# Designing an antibody Fv against a Parafrankia helix-turn-helix domain protein

Target sequence: MTQLRKARRLTLVQLSERLTEIGRPILPTGLSKIEHGERGLSVDDLVALAAALDVSPEQLIDPAPITLTVETVIQ

Starting Fv, numbered sequentially along each chain: VH: QVQLVQSGAEVKKPGSSVKVSCKVSGGGFRYYLLNWVRQAPGQGLEWMGRIFPAFDHINYAQKFQGRVTITADESTSTAYMELSSLRSEDTAVYYCARTDTALRFNIWGQGTMVTVSS VL: DIQMTQSPSSLSASVGDRVTITCQASQDVSNRLNWYQHKPGKAPNLLISDASNLETGVPSRFSGSGSGTHFTFTISSLQPEDIATYYCQHAKSGTPPTFGQGTKLEIK

In silico complex, binder last:
Amino acid sequence: MTQLRKARRLTLVQLSERLTEIGRPILPTGLSKIEHGERGLSVDDLVALAAALDVSPEQLIDPAPITLTVETVIQ
Amino acid sequence: QVQLVQSGAEVKKPGSSVKVSCKVSGGGFRYYLLNWVRQAPGQGLEWMGRIFPAFDHINYAQKFQGRVTITADESTSTAYMELSSLRSEDTAVYYCARTDTALRFNIWGQGTMVTVSS
Amino acid sequence: DIQMTQSPSSLSASVGDRVTITCQASQDVSNRLNWYQHKPGKAPNLLISDASNLETGVPSRFSGSGSGTHFTFTISSLQPEDIATYYCQHAKSGTPPTFGQGTKLEIK
């Protein structure tokens, strides 16, 4: 989650805002706890985070590493 | 490549309902916001509502609350918008559009003309 | 809901002119404002996101600025293919996204 969020150039506040739009709000403090392993994730949390990070749930379930295009980020 | 394909043009009488479909191809149906936007002749774009299919999370514009119903059928990857109690002012092109969670409208259907006349 | 008001409603300009369109939000939307180009018979095309971020493939003559409730969209040197209606759209979290009424741009 942290690696994907930072590759998307998202603050915790911005990620929280994206989750709110799809009906699964998580406050920035809750997201921080998730990143630090202090809070568990439900299946719905994983689906919501995948949508907010623009990856499919299949990519989160598939053990293959998620790769971001550096060209997309730099452009 | 994601494509949104809408149902064909319709002619309706005042007081009736119309249901427009939007089939999503190219994956990701459940996990993106699907929106409905209309444009009356000579008018601007007007957001009507949206659905996030994975959570059945639906929002309607206040103007359309009570007249619009948005649904999704995951088995066919198709969203629907139904507008009831049609008036001549509802004559418009109706678009479905996908946004990311940052609310950028980057993928649009071709539009469906709905004409409401006596 | 947040109302978006564009100015002017229509505009005529010559090729090579600098064109400026403004957008006023009824409430603070931070930098969460997008600009679209809409040509007849086509779907709207996203040009600028989050007030100033030029979308991939969009010519550099297009730019945007602003924050809060007041935003500007600029075409630095108008080209013939820029004939369109331009829309702002707010993307503030927690409220329905709404569009401005549009600015129709024509070439003299």
């Amino acid at each position: 989650m942290t690696q994907l969020r930072k590759a998307r150039r998202l603050t915790l506040v911005q990620l929280s805002e994206r989750l709110t739009e799809i009906g699964r709000p998580i406050l920035p403090t809750g997201l921080s706890k998730i990143e630090h392993g202090e809070r568990g994730l439900s299946v719905d949390d994983l689906v919501a985070l995948a949508a907010a990070l623009d990856v499919s749930p299949e990519q989160l379930i598939d053990p293959a590493p998620i790769t971001l295009t550096v060209e997309t980020v730099i452009q | 490549q994601v494509q949104l394909v809408q149902s064909g043009a319709e002619v309706k009488k005042p007081g009736s309902s119309v249901k427009v479909s939007c089939k999503v191809s190219g994956g990701g149906f459940r996990y993106y916001l699907l929106n409905w936007v209309r444009q009356a002749p000579g008018q601007g774009l007007e957001w009507m509502g949206r659905i996030f299919p994975a959570f059945d999370h639906i929002n309607y514009a206040q103007k359309f609350q009570g007249r619009v119903t948005i649904t999704a059928d995951e088995s066919t990857s198709t969203a629907y918008m139904e507008l009831s109690s049609l008036r001549s002012e509802d004559t418009a092109v109706y678009y479905c559009a996908r946004t990311d969670t940052a609310l950028r409208f980057n993928i649009w259907g071709q539009g469906t003309m709905v004409t409401v006349s006596s | 809901d947040i109302q978006m008001t564009q100015s002017p409603s229509s505009l005529s300009a010559s090729v090579g002119d600098r064109v400026t369109i403004t957008c006023q939000a009824s409430q603070d939307v931070s930098n969460r404002l997008n600009w679209y180009q809409h040509k007849p018979g086509k779907a709207p095309n996203l040009l600028i996101s989050d007030a100033s971020n030029l979308e991939t493939g969009v010519p550099s003559r297009f730019s945007g600025s602003g924050s809060g409730t007041h935003f500007t969209f600029t075409i630095s040197s108008l080209q013939p293919e820029d004939i369109a209606t331009y829309y702002c759209q707010h993307a503030k979290s927690g409220t329905p996204p709404t569009f401005g009424q549009g600015t129709k741009l024509e070439i003299k």

All structures and binding effects described here come from computational prediction rather than laboratory measurement.

## Design 1

The mutations were heavy F55L, H57Y and T101I, plus light S93D. In CDR-H2, F55 lay against target I22, R24, D44, V47 and A48, and H57 against I22 and G23. Heavy T101 touched target R18 and A52, while light S93 hydrogen-bonded to target E17 and E21.

According to the prediction, these mutations made the binder far worse at holding the target, so the starting Fv remained the running best. No reliable pose emerged. An aspartate beside two glutamates may have been repelled, and leucine may have covered less surface than phenylalanine.

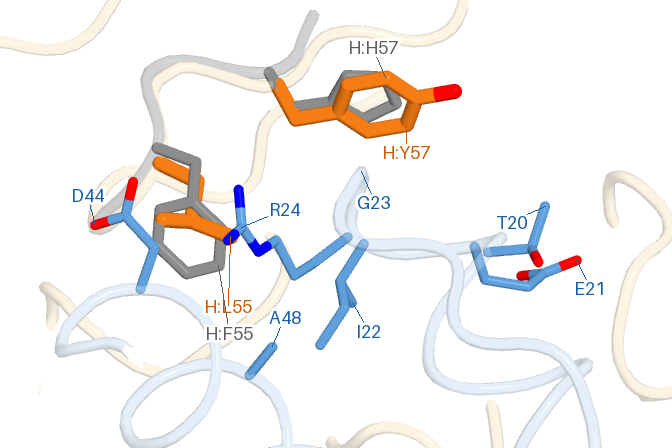
Heavy F55L and H57Y near target I22, G23, R24 and D44, with old side chains gray, new ones orange and target residues blue. Each close-up shows one of several predicted models, with close polar atoms joined by dashes; the text follows the consensus of the predictions, so the two can differ.

## Design 2

This design combined heavy Y31K, F52W and L103I with light S93Q, at the serine bonded to target E17 and E21. Heavy Y31 had touched target V47, F52 had met I22 and A51, and L103 had rested on E21.

Compared with the running best, its predicted binding was judged far worse. The pose was uncertain, but tryptophan could have crowded target I22 and A51, and lysine is a poor partner for valine.

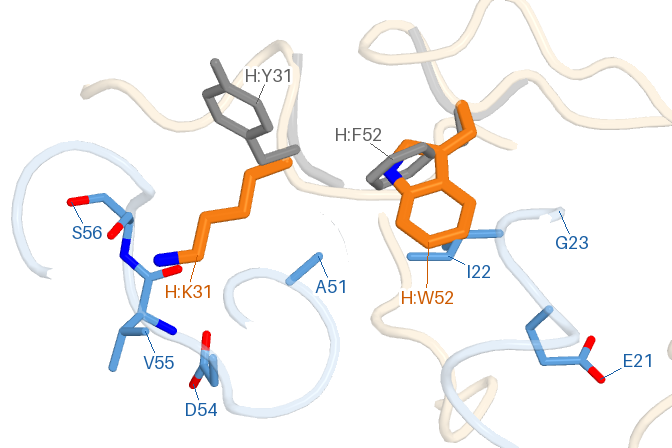
Heavy F52W and Y31K, overlaid on the earlier pose, near target I22, A51 and D54.

## Design 3

Heavy Y31L and F55Q replaced two aromatic residues that both touched target V47, with F55 also covering I22, R24, D44 and A48.

Against the target, this variant was predicted to perform worse than the running best. Its contacts could not be trusted, though a polar glutamine plausibly suited the largely hydrophobic patch less well than a ring.

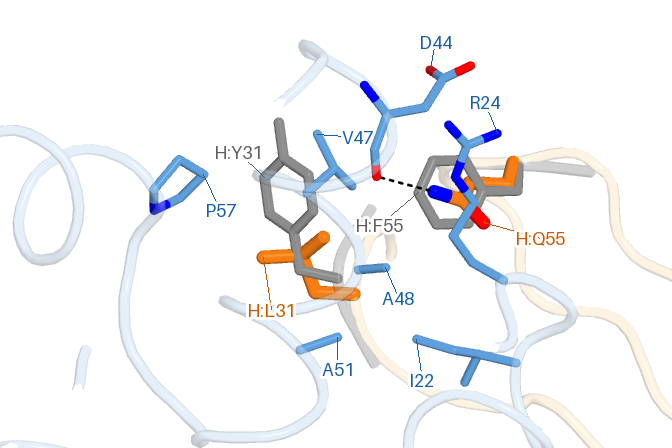
Heavy F55Q and Y31L near target I22, R24, V47 and A48.

## Design 4

Heavy R50H and T101V came with light R32F. Heavy R50 had formed a salt bridge with target E21, and T101 in CDR-H3 had touched R18 and A52. Light R32 had no stable contact.

The prediction made this binder better at holding the target, and all three mutations were carried forward.

Heavy V101 reached target I22 and A51 as well as R18 and A52. Swapping threonine's hydroxyl for a methyl probably suited this nonpolar spot without adding bulk. Heavy H50 lay against target E21 and hydrogen-bonded to it, heavy N59 gained a bond to the E21 backbone, and light F32 met target L10 and Q14.

There were apparent costs too. Heavy Y32 lost its hydrogen bond to target D54, heavy D100 came close to that same negative charge, and heavy L33 and L103 loosened their contacts. No single mutation could be credited with the net gain.

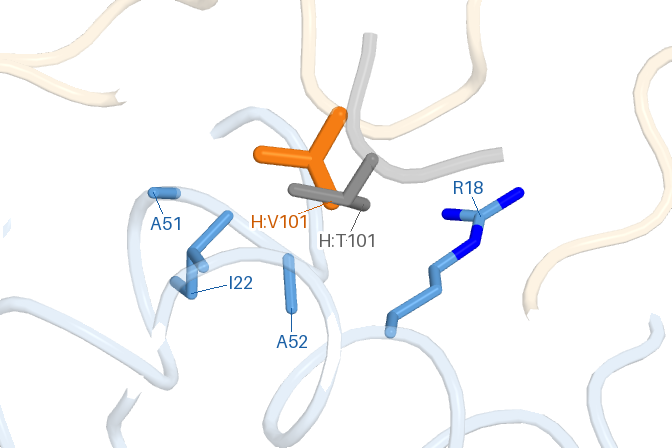
Heavy T101V among target R18, I22, A51 and A52.

## Design 5

The mutations were heavy Y31F, L33F and F55Y, with light S30D. Heavy Y31 touched target V47 and F55 covered the patch around it. Heavy L33 only grazed target I22, as light S30 did Q14.

Its computed binding was judged far worse than the running best's, with no dependable pose. Extra bulk at heavy 33 or the added hydroxyl at heavy 55 may have fitted poorly.

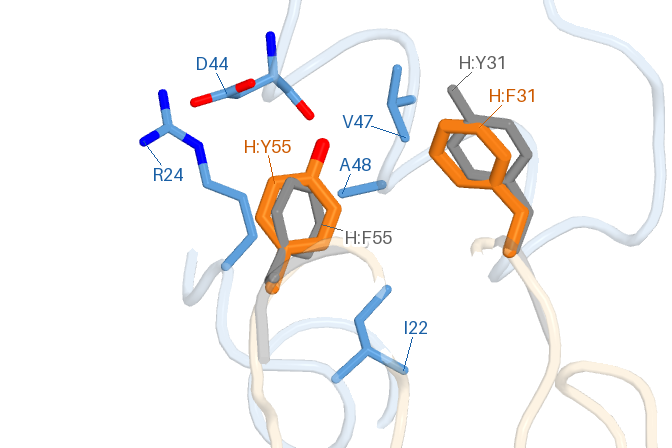
Heavy F55Y and Y31F, overlaid on the earlier pose, near target I22, R24, D44 and V47.

## Design 6

Heavy H57Q changed the residue resting on target I22 and G23, and light F32N changed the one on target L10 and Q14.

This variant was predicted to perform far worse than the running best and could not be placed reliably. Both mutations traded a flat ring for an amide, which may have cost packing surface.

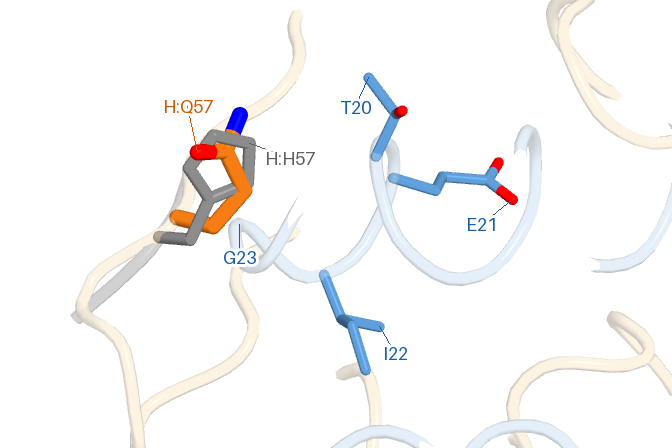
Heavy H57Q beside target T20, E21, I22 and G23.

## Design 7

Heavy L33K and N59G replaced a leucine that brushed target I22 and an asparagine bonded to the backbone of target E21.

According to the prediction, the pair left the binder far worse at holding the target. The pose was unresolved. Glycine has no side chain to make that bond, and lysine may have put a charge next to the hydrophobic contacts.

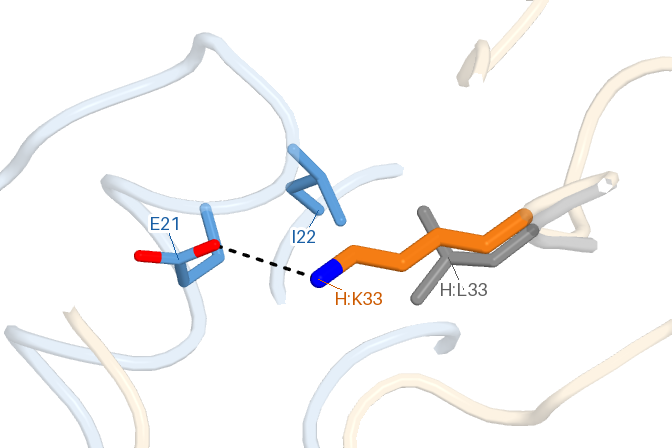
Heavy L33K near target E21 and I22.

## Design 8

This design carried heavy F55L and V101T with light F32L. Heavy F55 and V101 both contacted target I22 and nearby nonpolar residues, and light F32 touched target L10 and Q14.

Set against the running best, its modelled binding was judged far worse. No trustworthy pose was found, but losing two rings and restoring the hydroxyl at heavy 101 probably weakened hydrophobic packing.

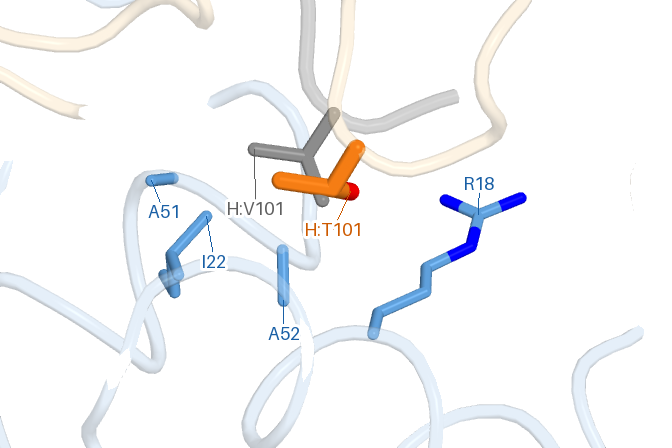
Heavy V101T among target R18, I22, A51 and A52.

## Design 9

Heavy F55Y and H57M altered two CDR-H2 residues touching target I22. Light G94D altered a glycine whose backbone hydrogen-bonded to target E21.

The variant's predicted performance fell far below the running best, without a clear pose. Aspartate could have repelled target E21 or strained the CDR-L3 backbone, although the heavy mutations may also have contributed.

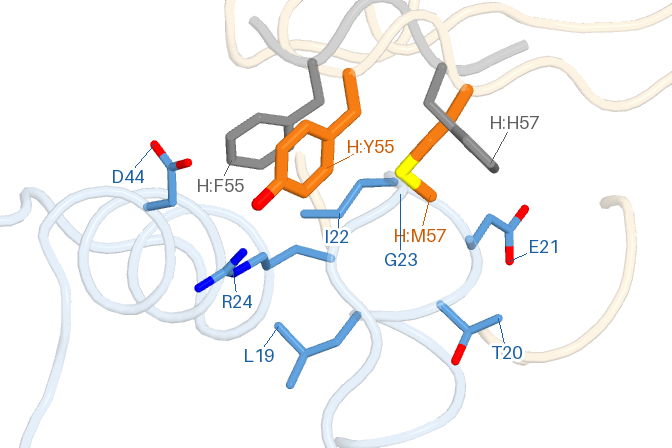
Heavy F55Y and H57M, overlaid on the earlier pose, near target I22, G23, R24 and D44.

## Design 10

Heavy V101A and R104Q both lay in CDR-H3. V101 sat among target R18, I22, A51 and A52, and R104 formed a salt bridge with target D54.

The prediction made this binder far worse at holding the target and gave no firm pose. Alanine probably underfilled the valine's space, while glutamine removed a positive charge that may have offset heavy D100 near target D54.

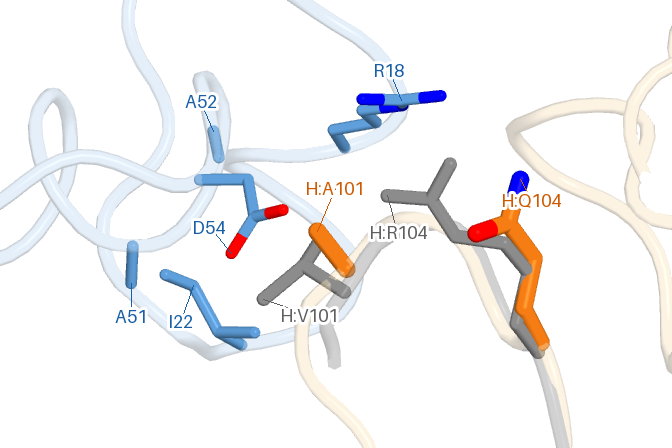
Heavy V101A and R104Q, overlaid on the earlier pose, near target R18, I22, A52 and D54.

## Design 11

The mutations were heavy Y31L, I58K, T99S and L103H. Y31 touched target V47, L103 skimmed E21, and I58 and T99 had no stable contact.

Its predicted binding was judged better, and it became the running best with all four mutations.

Heavy H103 now lay against target E21 and hydrogen-bonded to it, a plausible gain because histidine can donate to a carboxylate and leucine cannot. Heavy L31 only brushed target V47 and A51, and K58 and S99 made no lasting contact. Light S93 gained a hydrogen bond to target E17 but lost its packing there. Heavy H50 lost its bond to target E21, and light F32 loosened from Q14. Since Y31L was tolerated here, F55Q looked the likelier problem in design 3.

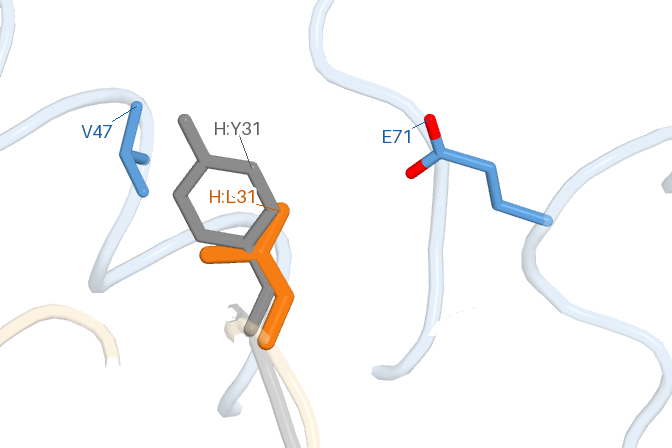
Heavy Y31L with target V47 and E71.

## Design 12

Heavy N106L and light T95G changed residues in CDR-H3 and CDR-L3 that had no consistent contact with the target.

This variant was predicted to perform better than the running best, and both mutations were kept. Neither new residue made a stable contact, so the contacts did not explain the gain. An indirect effect on loop shape was possible.

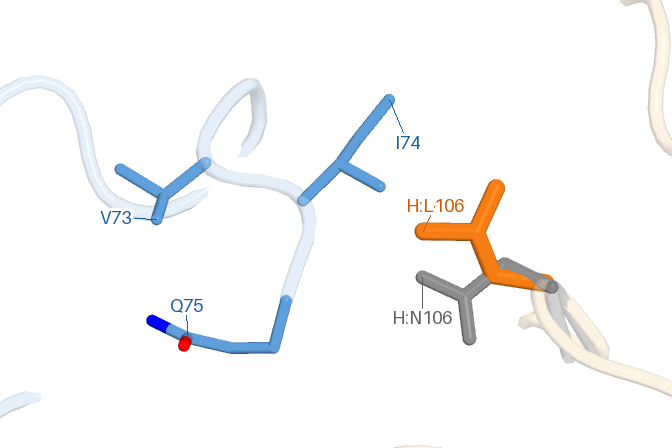
Heavy N106L with target V73, I74 and Q75.

## Design 13

Heavy L31M, Y32G and L106A came with light N31K. Heavy L31 grazed target V47 and A51, heavy Y32 and L106 had no stable contact, and light N31 rested on target R9.

According to the prediction, the binder became far worse at holding the target. The pose was unreliable. Lysine may have been repelled by target R9, and the smaller heavy residues may have left the loops less supported.

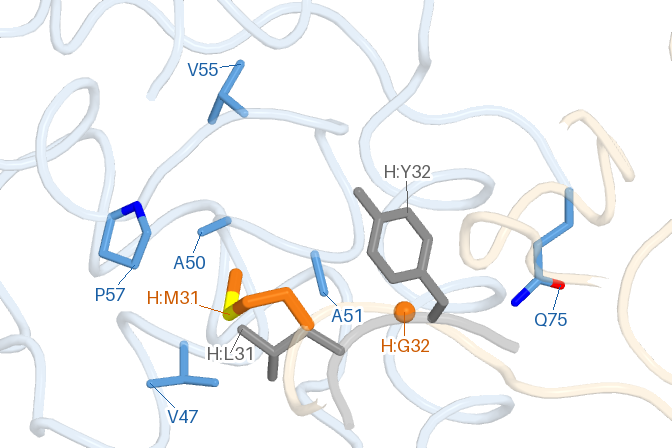
Heavy L31M and Y32G near target V47, A50 and A51.

## Design 14

The mutations were heavy H57L and V101I, with light S30E. Heavy H57 touched target I22 and G23 and by now bonded to the T20 backbone. Heavy V101 sat against target R18, I22, A51 and A52, and light S30 brushed R9.

Its computed binding was judged far worse than the running best's, with no convincing pose. Leucine could not keep the hydrogen bond, and isoleucine, also present in design 1, may have been too large at heavy 101.

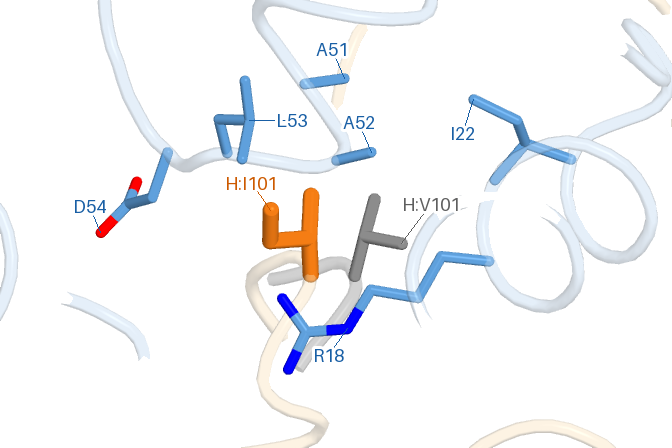
Heavy V101I, overlaid on the earlier pose, among target R18, I22, A51 and A52.

## Design 15

Heavy L31Y, H50R and L106N restored three starting residues. L31 had grazed target V47 and A51, H50 had rested on E21, and L106 had no stable contact.

The variant was predicted to perform far worse than the running best. Yet heavy Y31 regained target V47, heavy R50 formed a salt bridge with E21, and light S93 and G94 added hydrogen bonds to target Q14 and E21. Heavy N106 made no stable contact, and heavy N59 lost its bond to the E21 backbone. These contacts did not readily explain so large a drop.

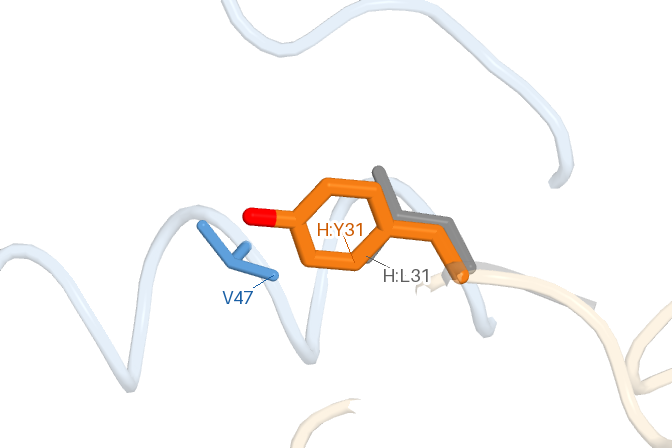
Heavy L31Y beside target V47.

## Design 16

Heavy H50R and F55L came with light F32Y. Heavy H50 rested on target E21, and F55 covered I22, R24, D44, V47 and A48. Light F32 only lightly touched target R8, R9, L10, Q14 and R18.

The prediction made this binder far worse at holding the target, and it was not kept.

Heavy L55 retained only target D44, suggesting that leucine could not span the patch. Heavy R50 formed a salt bridge with target E21, light Y32 bonded to Q14, and heavy L31 and F52 picked up V47. However, heavy H57 and N59 lost their bonds to the target backbone, and heavy R104 lost its salt bridge. The N59 bond was missing in the starting Fv and design 15 too, hinting that arginine at heavy 50 interfered with it.

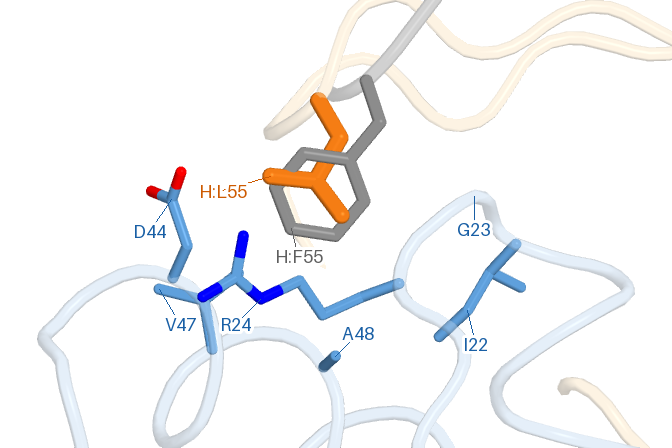
Heavy F55L near target I22, R24, D44, V47 and A48.

## The overall best and what the target wants

Design 12 was the overall best, predicted to bind far better than the starting Fv, with a moderately confident interface. It carried heavy Y31L, R50H, I58K, T99S, T101V, L103H and N106L, plus light R32F and T95G.

Final sequence: VH: QVQLVQSGAEVKKPGSSVKVSCKVSGGGFRLYLLNWVRQAPGQGLEWMGHIFPAFDHKNYAQKFQGRVTITADESTSTAYMELSSLRSEDTAVYYCARSDVAHRFLIWGQGTMVTVSS VL: DIQMTQSPSSLSASVGDRVTITCQASQDVSNFLNWYQHKPGKAPNLLISDASNLETGVPSRFSGSGSGTHFTFTISSLQPEDIATYYCQHAKSGGPPTFGQGTKLEIK

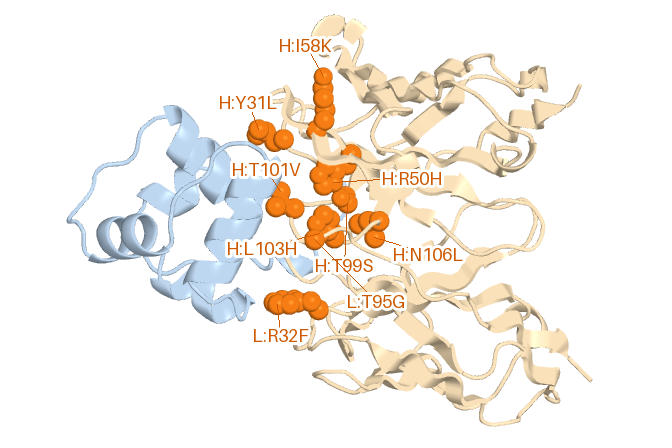
The final complex, with the target pale blue, the binder pale orange and side chains that differ from the start as orange spheres.

Because mutations always came in groups, the preferences at single positions are inferences. The predictions favor covering the hydrophobic surface of target I22, V47, A48, A51 and A52 with phenylalanines at heavy 52 and 55 and a compact valine at heavy 101. Every design that replaced heavy F55 or H57 was predicted to bind worse.

Around that surface, they favor neutral hydrogen-bond donors: heavy H57 and N59 for the backbone of target T20 and E21, heavy H103 for E21, and light S93 for E17. They also favor heavy H50 resting on target E21, light N31 on target R9, and a positive heavy R104 opposite target D54.

The predictions argue against acidic residues near target E17 and E21, lysine beside target R9 or I22, and larger, smaller or more polar side chains at heavy 101. They also discourage choosing arginine at heavy 50 just for its salt bridge, since the designs that restored it were predicted to bind far worse.